The binder covers a patch of the regulatory protein SoxS, from Alphaproteobacteria, where loops and strands meet helices and exposed hydrophobic side chains lie among charged ones. The starting design is a 63-residue minibinder with two helices. All structures and binding effects here are predicted by computation, and none is measured in a laboratory.

Target sequence, possibly a single domain: MRRLNVAGALVGSALLAGLSALPTPGTAAELIMVEQPGCSWCMVWNEEIGVAYPKTDEGKRAPLRRVDITDGWPEDLDNIQRERLTPTFILLEDGEEIARLRGYPGEHFFWPLLSDMLEQLEEHRKSGS

Starting binder: DEDDFEKAFMKAYKEFNEMFDEAIAAADDDDDDDEELIKQYEEFHKAFMDNYDEYKKKKKKKQ

Predicted starting complex, target first:
């Protein structure tokens, strides 16, 4: 009659993956495209680059995020200087601006300029800053 | 030299971006000031692209 083990069900559950949040971050690099409706050079970029961008190595390293300035500046980018010129491309790493390219100078120059920005990202990673 | 043009274009385009950064930082936060600077940027950008179009026409003639 009544011999209960007191250690019944232990429920621990507040399991944090308290893994110090290994930062190895995978790098949350992003390429912000600042855009707005009616922007002629934005439309040219969309046709020449944007269709393929997600499938490129560059697009996998820095996935595209579009910011339409008519919607206001995103609150999560409050630490990034606002931009009103469109298109503008801002390379971020973990929310920190690495480089910014204003305007779209055509497909021939966009890729080398983006590559220069990605090189700055790699140098930033190497310097530990 | 065609390689020289492309390198000079990229260098000038980057310098133009940097000069525009300085102009925006020096302007007041008034949206009217920014709008005039953006209009000037668009005119300079058009000039860059017109120069590139002329370069491309010369390059195609060599093909």
């Amino acid at each position: 009659m009544r011999r209960l083990n007191v250690a019944g069900a232990l429920v621990g559950s507040a399991l944090l993956a308290g893994l110090s949040a290994l930062p190895t971050p995978g790098t949350a690099a992003e390429l912000i495209m600042v855009e707005q409706p009616g922007c002629s050079w934005c439309m040219v970029w969309n046709e020449e680059i944007g269709v393929a961008y997600p499938k490129t190595d560059e697009g996998k390293r820095a996935p595209l995020r579009r910011v339409d300035i008519t919607d206001g500046w995103p609150e999560d980018l409050d630490n990034i200087q606002r931009e009103r010129l469109t298109p503008t491309f801002i390379l971020l790493e973990d929310g920190e601006e690495i480089a910014r390219l204003r305007g779209y100078p055509g497909e021939h120059f966009f890729w080398p300029l983006l590559s220069d920005m990605l090189e700055q990202l790699e140098e930033h990673r190497k310097s530990g800053s | 030299d065609e390689d020289d043009f492309e390198k000079a274009f990229m260098k000038a385009y980057k310098e133009f971006n940097e000069m525009f950064d300085e102009a925006i930082a020096a302007a007041d936060d008034d949206d009217d000031d920014d709008e005039e600077l953006i209009k000037q940027y668009e005119e300079f950008h058009k000039a860059f692209m017109d120069n590139y179009d002329e370069y491309k026409k010369k390059k195609k003639k060599k093909q």

The patch includes the target's R84 and L85 in a loop, the strand and loop from R100 to G106, and the helical residues W41, H108, F109, P112, L113 and D116. Mutations always refer to the binder, and each candidate is compared with the parent sequence, the best design so far.

## Candidate 1: Y13D, Y52F

The predicted effect of Y13D and Y52F on binding is a large reduction. In the parent, Y13 on the first helix lies against target L101, P105 and L113 and hydrogen-bonds to the backbone from R102 to Y104. Binder Y52, on the second helix, meets target H108 and F109. No reliable pose emerges, but a short, charged aspartate is plausibly a poor substitute for a ring among hydrophobic neighbours.

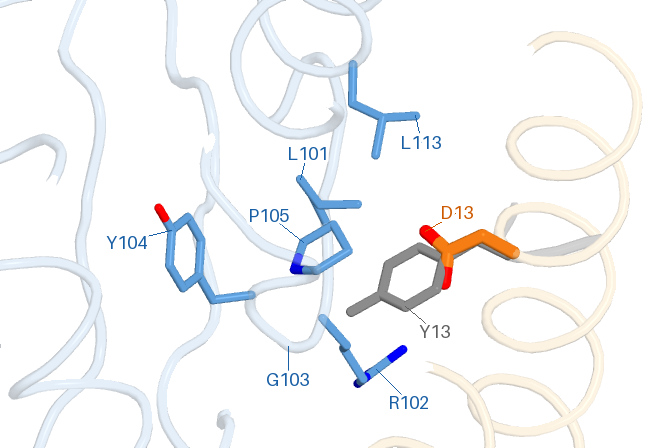
Y13D laid onto the parent's pose near target L101, P105 and L113, with the old side chain gray, the new one orange and target residues blue. Here and below, any dashes link polar atoms that lie close in one sampled model; some don't hold up in repeat predictions, and the text doesn't count them.

## Candidate 2: N17F, D31W, H45L

Once N17F, D31W and H45L are in the sequence, predicted affinity is much lower. Binder F17 and L45 still touch target R102 and W41 respectively, but cannot make the original hydrogen bonds to the backbone of R102 and Y104. Binder W31 trades a salt bridge with target R84 for contact along E83 to L85. The added hydrophobic surface apparently fails to repay the lost polar pairings.

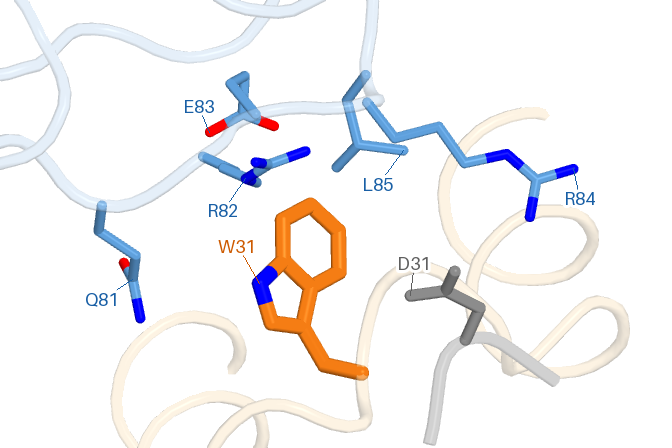
D31W near target E83, R84 and L85, with the old binder laid onto the new pose.

## Candidate 3: Y41F, Y52F

Swapped into the parent, Y41F and Y52F boost predicted binding. Both remove a hydroxyl from the second helix. Binder F41 stays against target L85, R102 and G103, though its backbone hydrogen bonds are gone, and F52 stays against target H108 and F109. Plain rings may be cheaper to bury here, but the contacts do not explain the gain. This becomes the parent sequence.

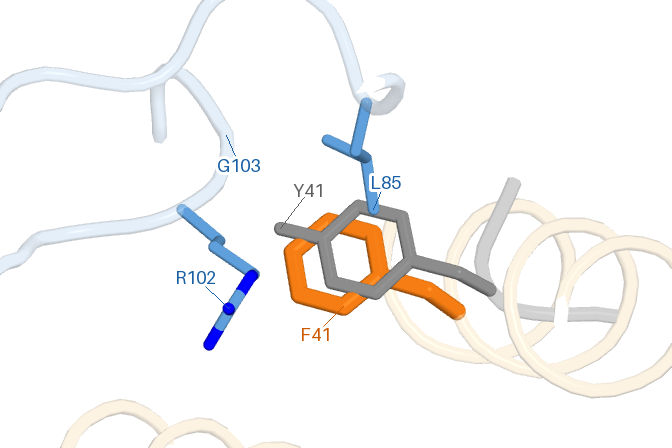
Y41F beside target L85, R102 and G103.

## Candidate 4: Y13R, D21E, D31E

Next come Y13R, D21E and D31E, which are predicted to hurt binding severely. The model cannot place this binder with confidence. The glutamates preserve charge where D21 pairs with target R102 and D31 grazes target R84. Arginine is the more drastic change, bringing charge to the hydrophobic site of binder Y13, and is the likelier cause.

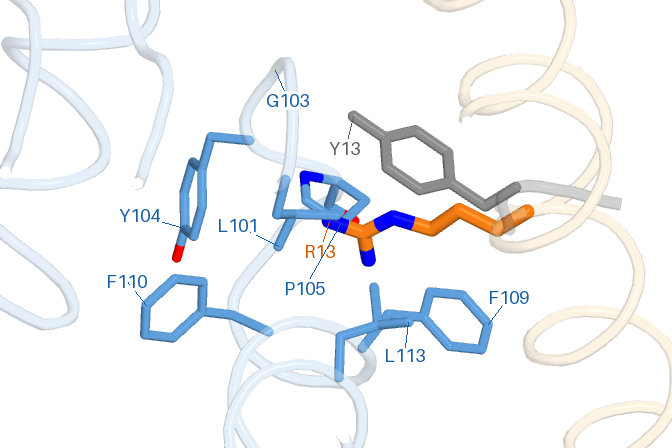
Y13R laid onto the parent's pose near target L101, P105, F109 and L113.

## Candidate 5: I24Q, D34E, M49H

The computed effect of I24Q, D34E and M49H, judged against the parent, is roughly neutral. Binder Q24 hydrogen-bonds to target R102, where isoleucine only brushed Q81, and the longer E34 reaches a salt bridge with target R84. Binder H49 keeps methionine's contacts with target W41 and P105 and adds a hydrogen bond to the Y104 backbone. These bonds may only offset the cost of displacing water. The parent stays.

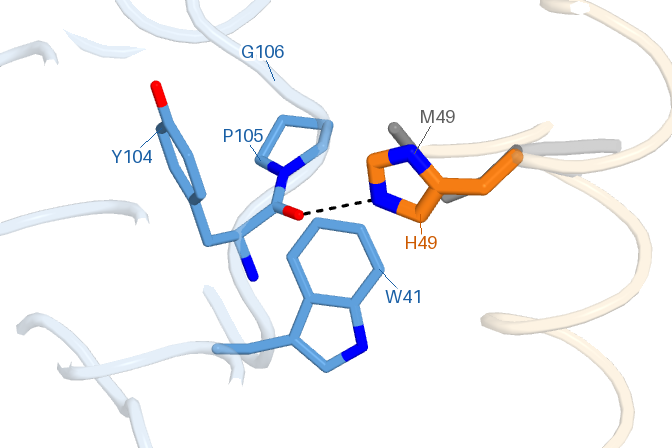
M49H beside target W41, Y104 and P105.

## Candidate 6: E2F, D21E, M49H

With E2F, D21E and M49H in place, affinity is expected to be higher. In the binder's N-terminal loop, E2 has no lasting contact, whereas F2 covers target H108, F109 and P112. Binder E21 retains the salt bridge to target R102, and H49 again bonds to the target's Y104 backbone. The new hydrophobic coverage is an attractive explanation, although no mutation is isolated. All three pass into the parent sequence.

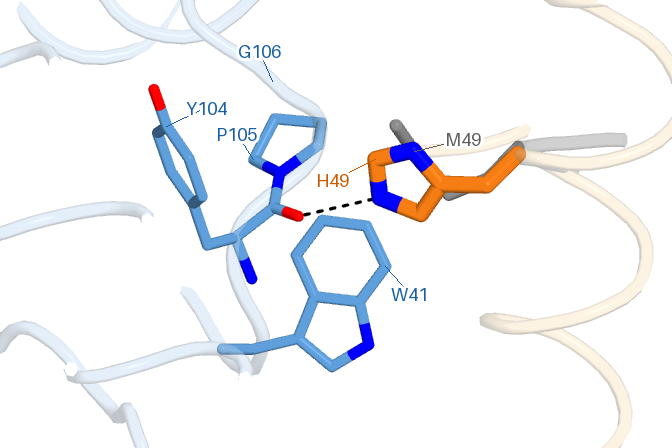
M49H among target W41, Y104, P105 and G106.

## Candidate 7: F2L, D4E, F52Y

Introduced together, F2L, D4E and F52Y barely alter predicted binding. Binder L2 holds target H108 and F109 but misses P112, while Y52 holds F109 but loses H108. Binder position 4 stays clear of the target. A smaller hydrophobic residue seems adequate at position 2, and the parent is kept.

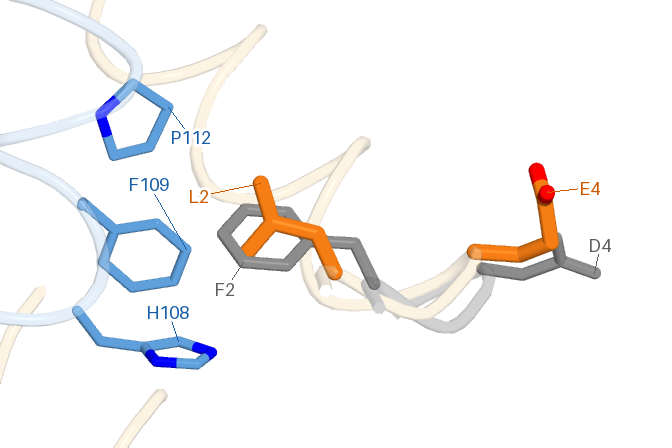
F2L and D4E, with target H108, F109 and P112.

## Candidate 8: Y13F, F52Y

Consider Y13F with F52Y: the pair hurts predicted binding. Binder F13 occupies the same site between target L101, P105 and L113, but without a hydroxyl it loses the hydrogen bonds to the target backbone. Binder Y52 again loses target H108. Since F52Y is tolerated in candidate 7, the missing hydroxyl at position 13 is the probable cause.

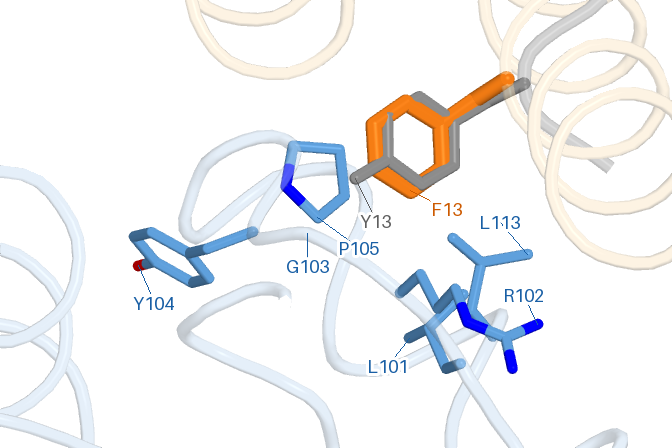
Y13F beside target L101 to P105 and L113.

## Candidate 9: D4A, K61A

The modelled effect of D4A and K61A on binding is about neutral. These positions, near opposite ends of the binder, have no persistent target contact before or after mutation, which probably explains why their charges are dispensable. The parent is unchanged.

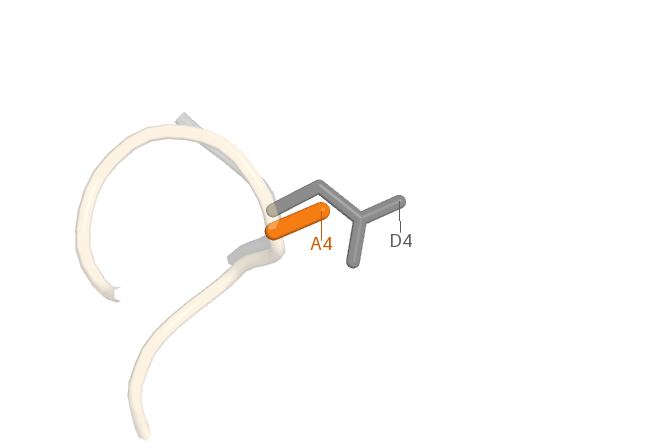
D4A, with no target residue close enough to be drawn.

## Candidate 10: K14M, N17V

Once K14M and N17V enter the first helix, predicted affinity falls steeply. Binder M14 still touches target L113 but has no salt bridge to D116, and V17 touches target R102 without bonding to its backbone. Binder Y13 also loses its contact with target L101 and its bond to G103. Stripping these polar groups may unsettle the neighbouring tyrosine too.

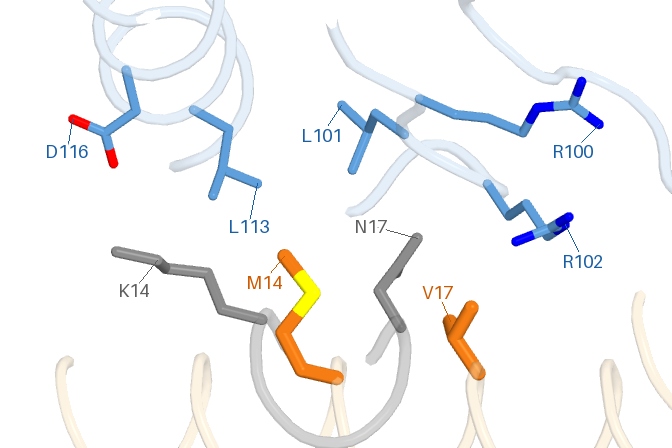
K14M and N17V near target R102, L113 and D116.

## Candidate 11: K14W, N17Q

Placed in the parent, K14W and N17Q strongly impair predicted binding. Binder W14 spreads over target L113, D116 and M117, replacing the D116 salt bridge with a hydrogen bond. Binder Q17 preserves the bond to the target's R102 backbone. The contacts hardly account for so large a drop, though the lost charge pair, shared with candidate 10, or the extra bulk could contribute.

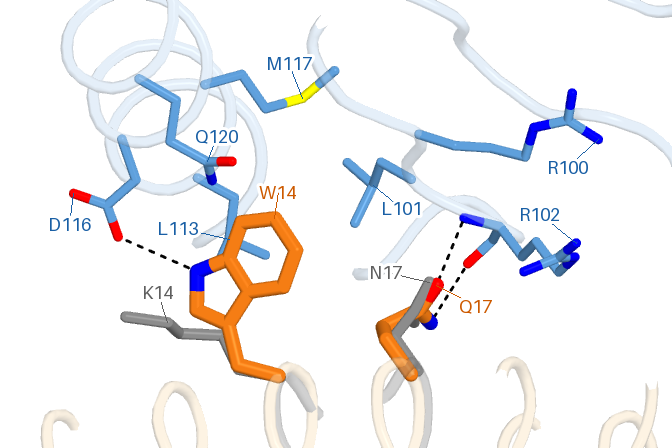
K14W and N17Q near target R102, L113, D116 and M117.

## Candidate 12: E6R, F41I, F52S

Now take E6R, F41I and F52S, which are expected to hurt binding greatly. No dependable pose is found. In the parent, E6 hydrogen-bonds to target H108, F41 rests against target L85, R102 and G103, and F52 covers target H108 and F109. Reversing a charge and removing both rings disturbs several sites at once, so the cause cannot be narrowed down.

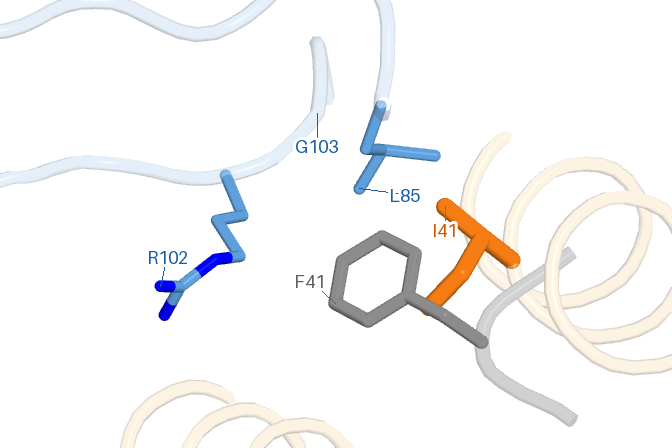
F41I beside target L85, R102 and G103.

## Candidate 13: F9P, E35T, I38P

The predicted effect of F9P, E35T and I38P is a sharp reduction in binding. Binder P9 still touches target F109, P38 shifts from target R84 to L85, and T35 gives up a marginal contact with R84. Binder F2 loses target H108 and F109. Proline lacks the amide hydrogen that a helix needs, so one in each helix probably distorts the scaffold.

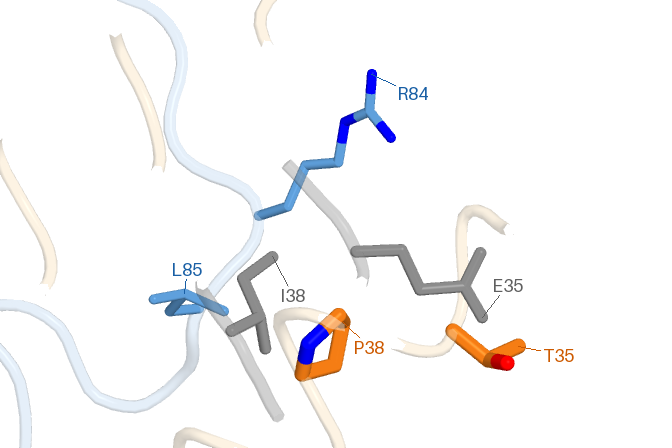
I38P and E35T near target R84 and L85.

## Candidate 14: E6Q, F41M

With E6Q and F41M in the sequence, computed affinity is far lower. Binder Q6 loses the hydrogen bond to target H108 and lies against F109 instead, while F2 slips off target F109 and P112. Binder M41 keeps target L85 and R102 but misses G103. A flat ring may cover that glycine better, and the acid may help seat the N-terminus.

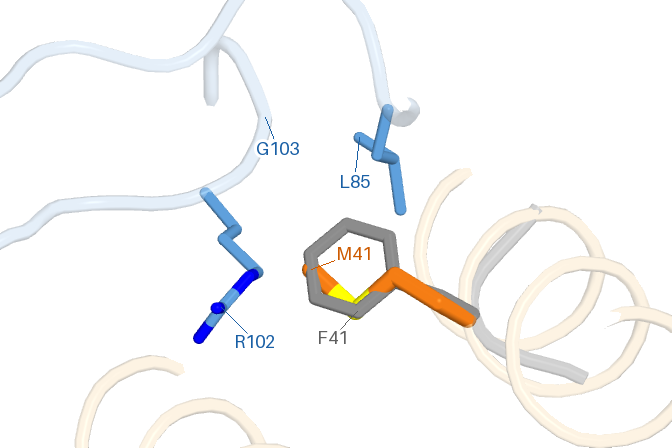
F41M beside target L85, R102 and G103.

## Candidate 15: D32E, H49M, F52Y

Swapped into the parent, D32E, H49M and F52Y leave predicted binding about the same. Binder M49 keeps target W41 and P105 without the bond to Y104, Y52 keeps only target F109, and position 32 remains out of contact. As in candidate 5, histidine and methionine look nearly interchangeable at position 49. The parent is retained.

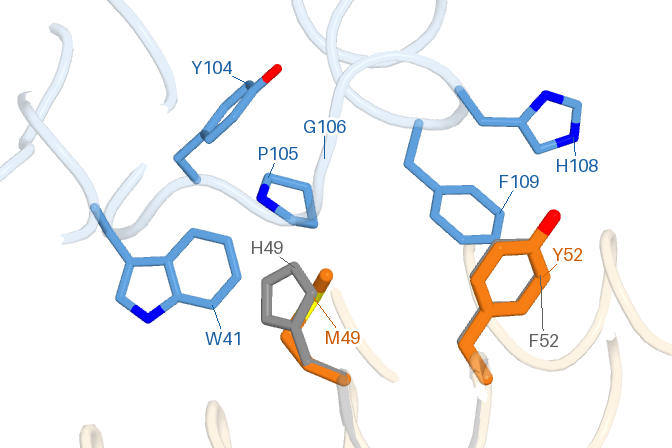
H49M and F52Y near target W41, Y104, P105, H108 and F109.

## Candidate 16: F2Y, I38A

Turning to F2Y and I38A, the prediction is weaker binding. Binder Y2 keeps the phenylalanine's contacts and adds a hydrogen bond to the target's H108 backbone. Binder A38 no longer reaches target R84 and only skims L85, while F20 loses target R102. Reduced packing around position 38 may outweigh the new bond, though neither mutation is tested alone.

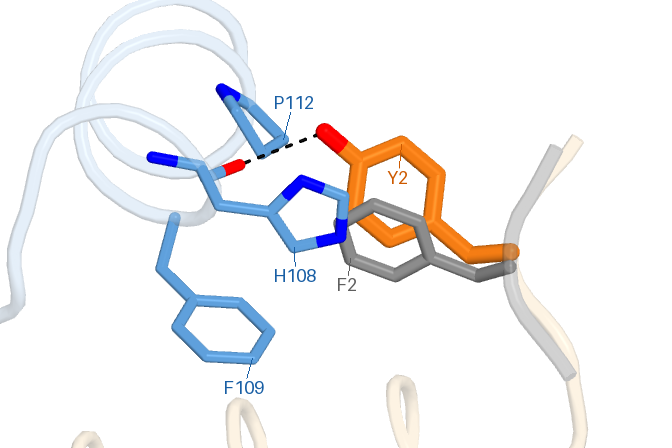
F2Y beside target H108, F109 and P112.

## Candidate 17: Y13A, I24E, H49V

The expected effect of Y13A, I24E and H49V on binding is a large reduction. Binder A13 loses the tyrosine's hydrogen bonds and just brushes target L113. Binder E24 bonds to the target's R84 backbone but sits near the like charge of E83, and V49 retains only target W41. The emptied tyrosine site is the leading suspect, consistent with the other substitutions there.

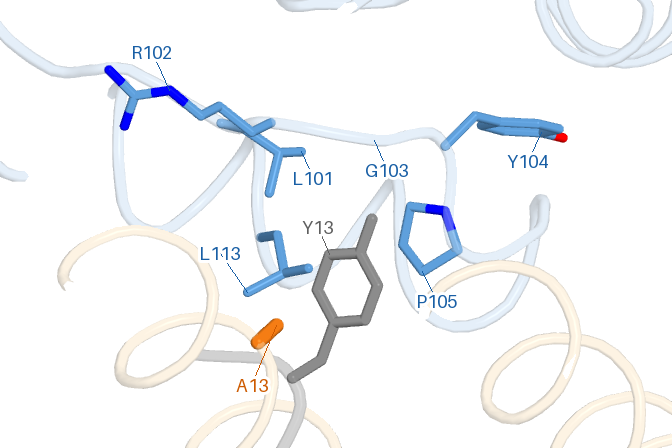
Y13A beside target L101 to P105 and L113.

## Candidate 18: E6M, E21D, D31K

Once E6M, E21D and D31K are in the sequence, predicted affinity is much lower. Binder D21 keeps the salt bridge to target R102, and K31 loses a faint contact with target R84. Binder M6 abandons target H108 for F109, and F2 loses its whole patch. The resemblance to candidate 14 suggests that E6 helps hold this end in place.

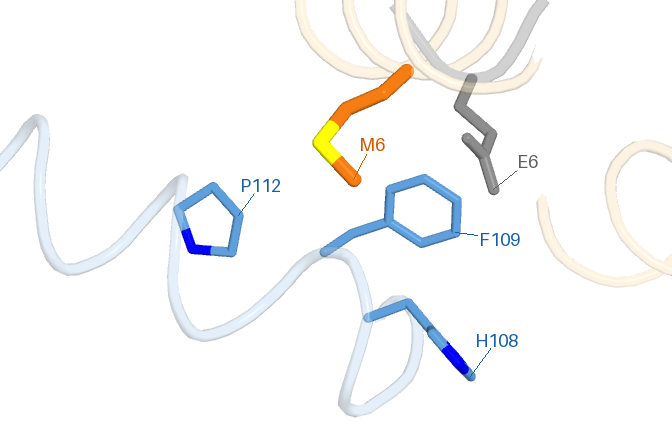
E6M near target H108, F109 and P112.

## The final design

The best design is candidate 6, which differs from the start by E2F, D21E, Y41F, M49H and Y52F. It has a confidently modelled interface and is predicted to bind far better than the starting binder.

Final sequence: DFDDFEKAFMKAYKEFNEMFEEAIAAADDDDDDDEELIKQFEEFHKAFHDNFDEYKKKKKKKQ

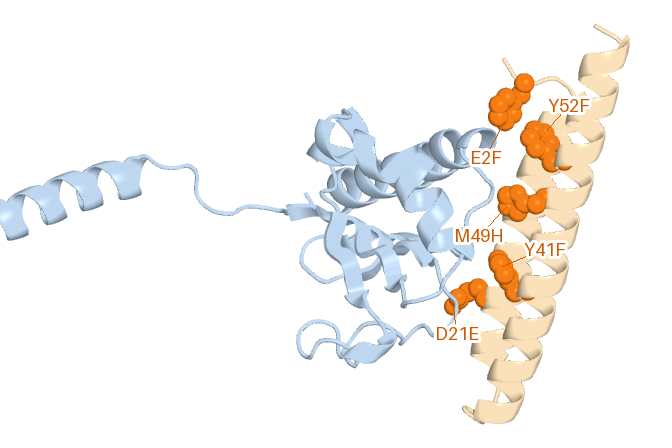
The whole final complex, with the target pale blue, the binder pale orange and side chains that differ from the start as orange spheres.

## What this target wants

The predictions favor tyrosine at binder position 13, with its ring among target L101, P105 and L113 and its hydroxyl at the exposed backbone. They also favor polar partners along the first helix: E6 for target H108, K14 for target D116, N17 for the target's R102 backbone, and either acid at position 21 for its side chain. These preferences are inferred from combined mutations.

Hydrophobic coverage completes the modelled interface. Binder F2, F9, M10, F48 and F52 surround target F109, while binder F20, I38 and F41 cover the region of target R84, L85 and R102. Binder H45 and H49 meet target W41 and the Y104 backbone. Leucine at binder position 2, methionine at 49 and tyrosine at 52 appear acceptable, as do the changes tried at 4, 32 and 61.

The predictions argue against prolines within the helices, replacing binder Y13, shrinking I38 or giving up the ring at 41, and trading the first helix's polar partners for hydrophobic bulk.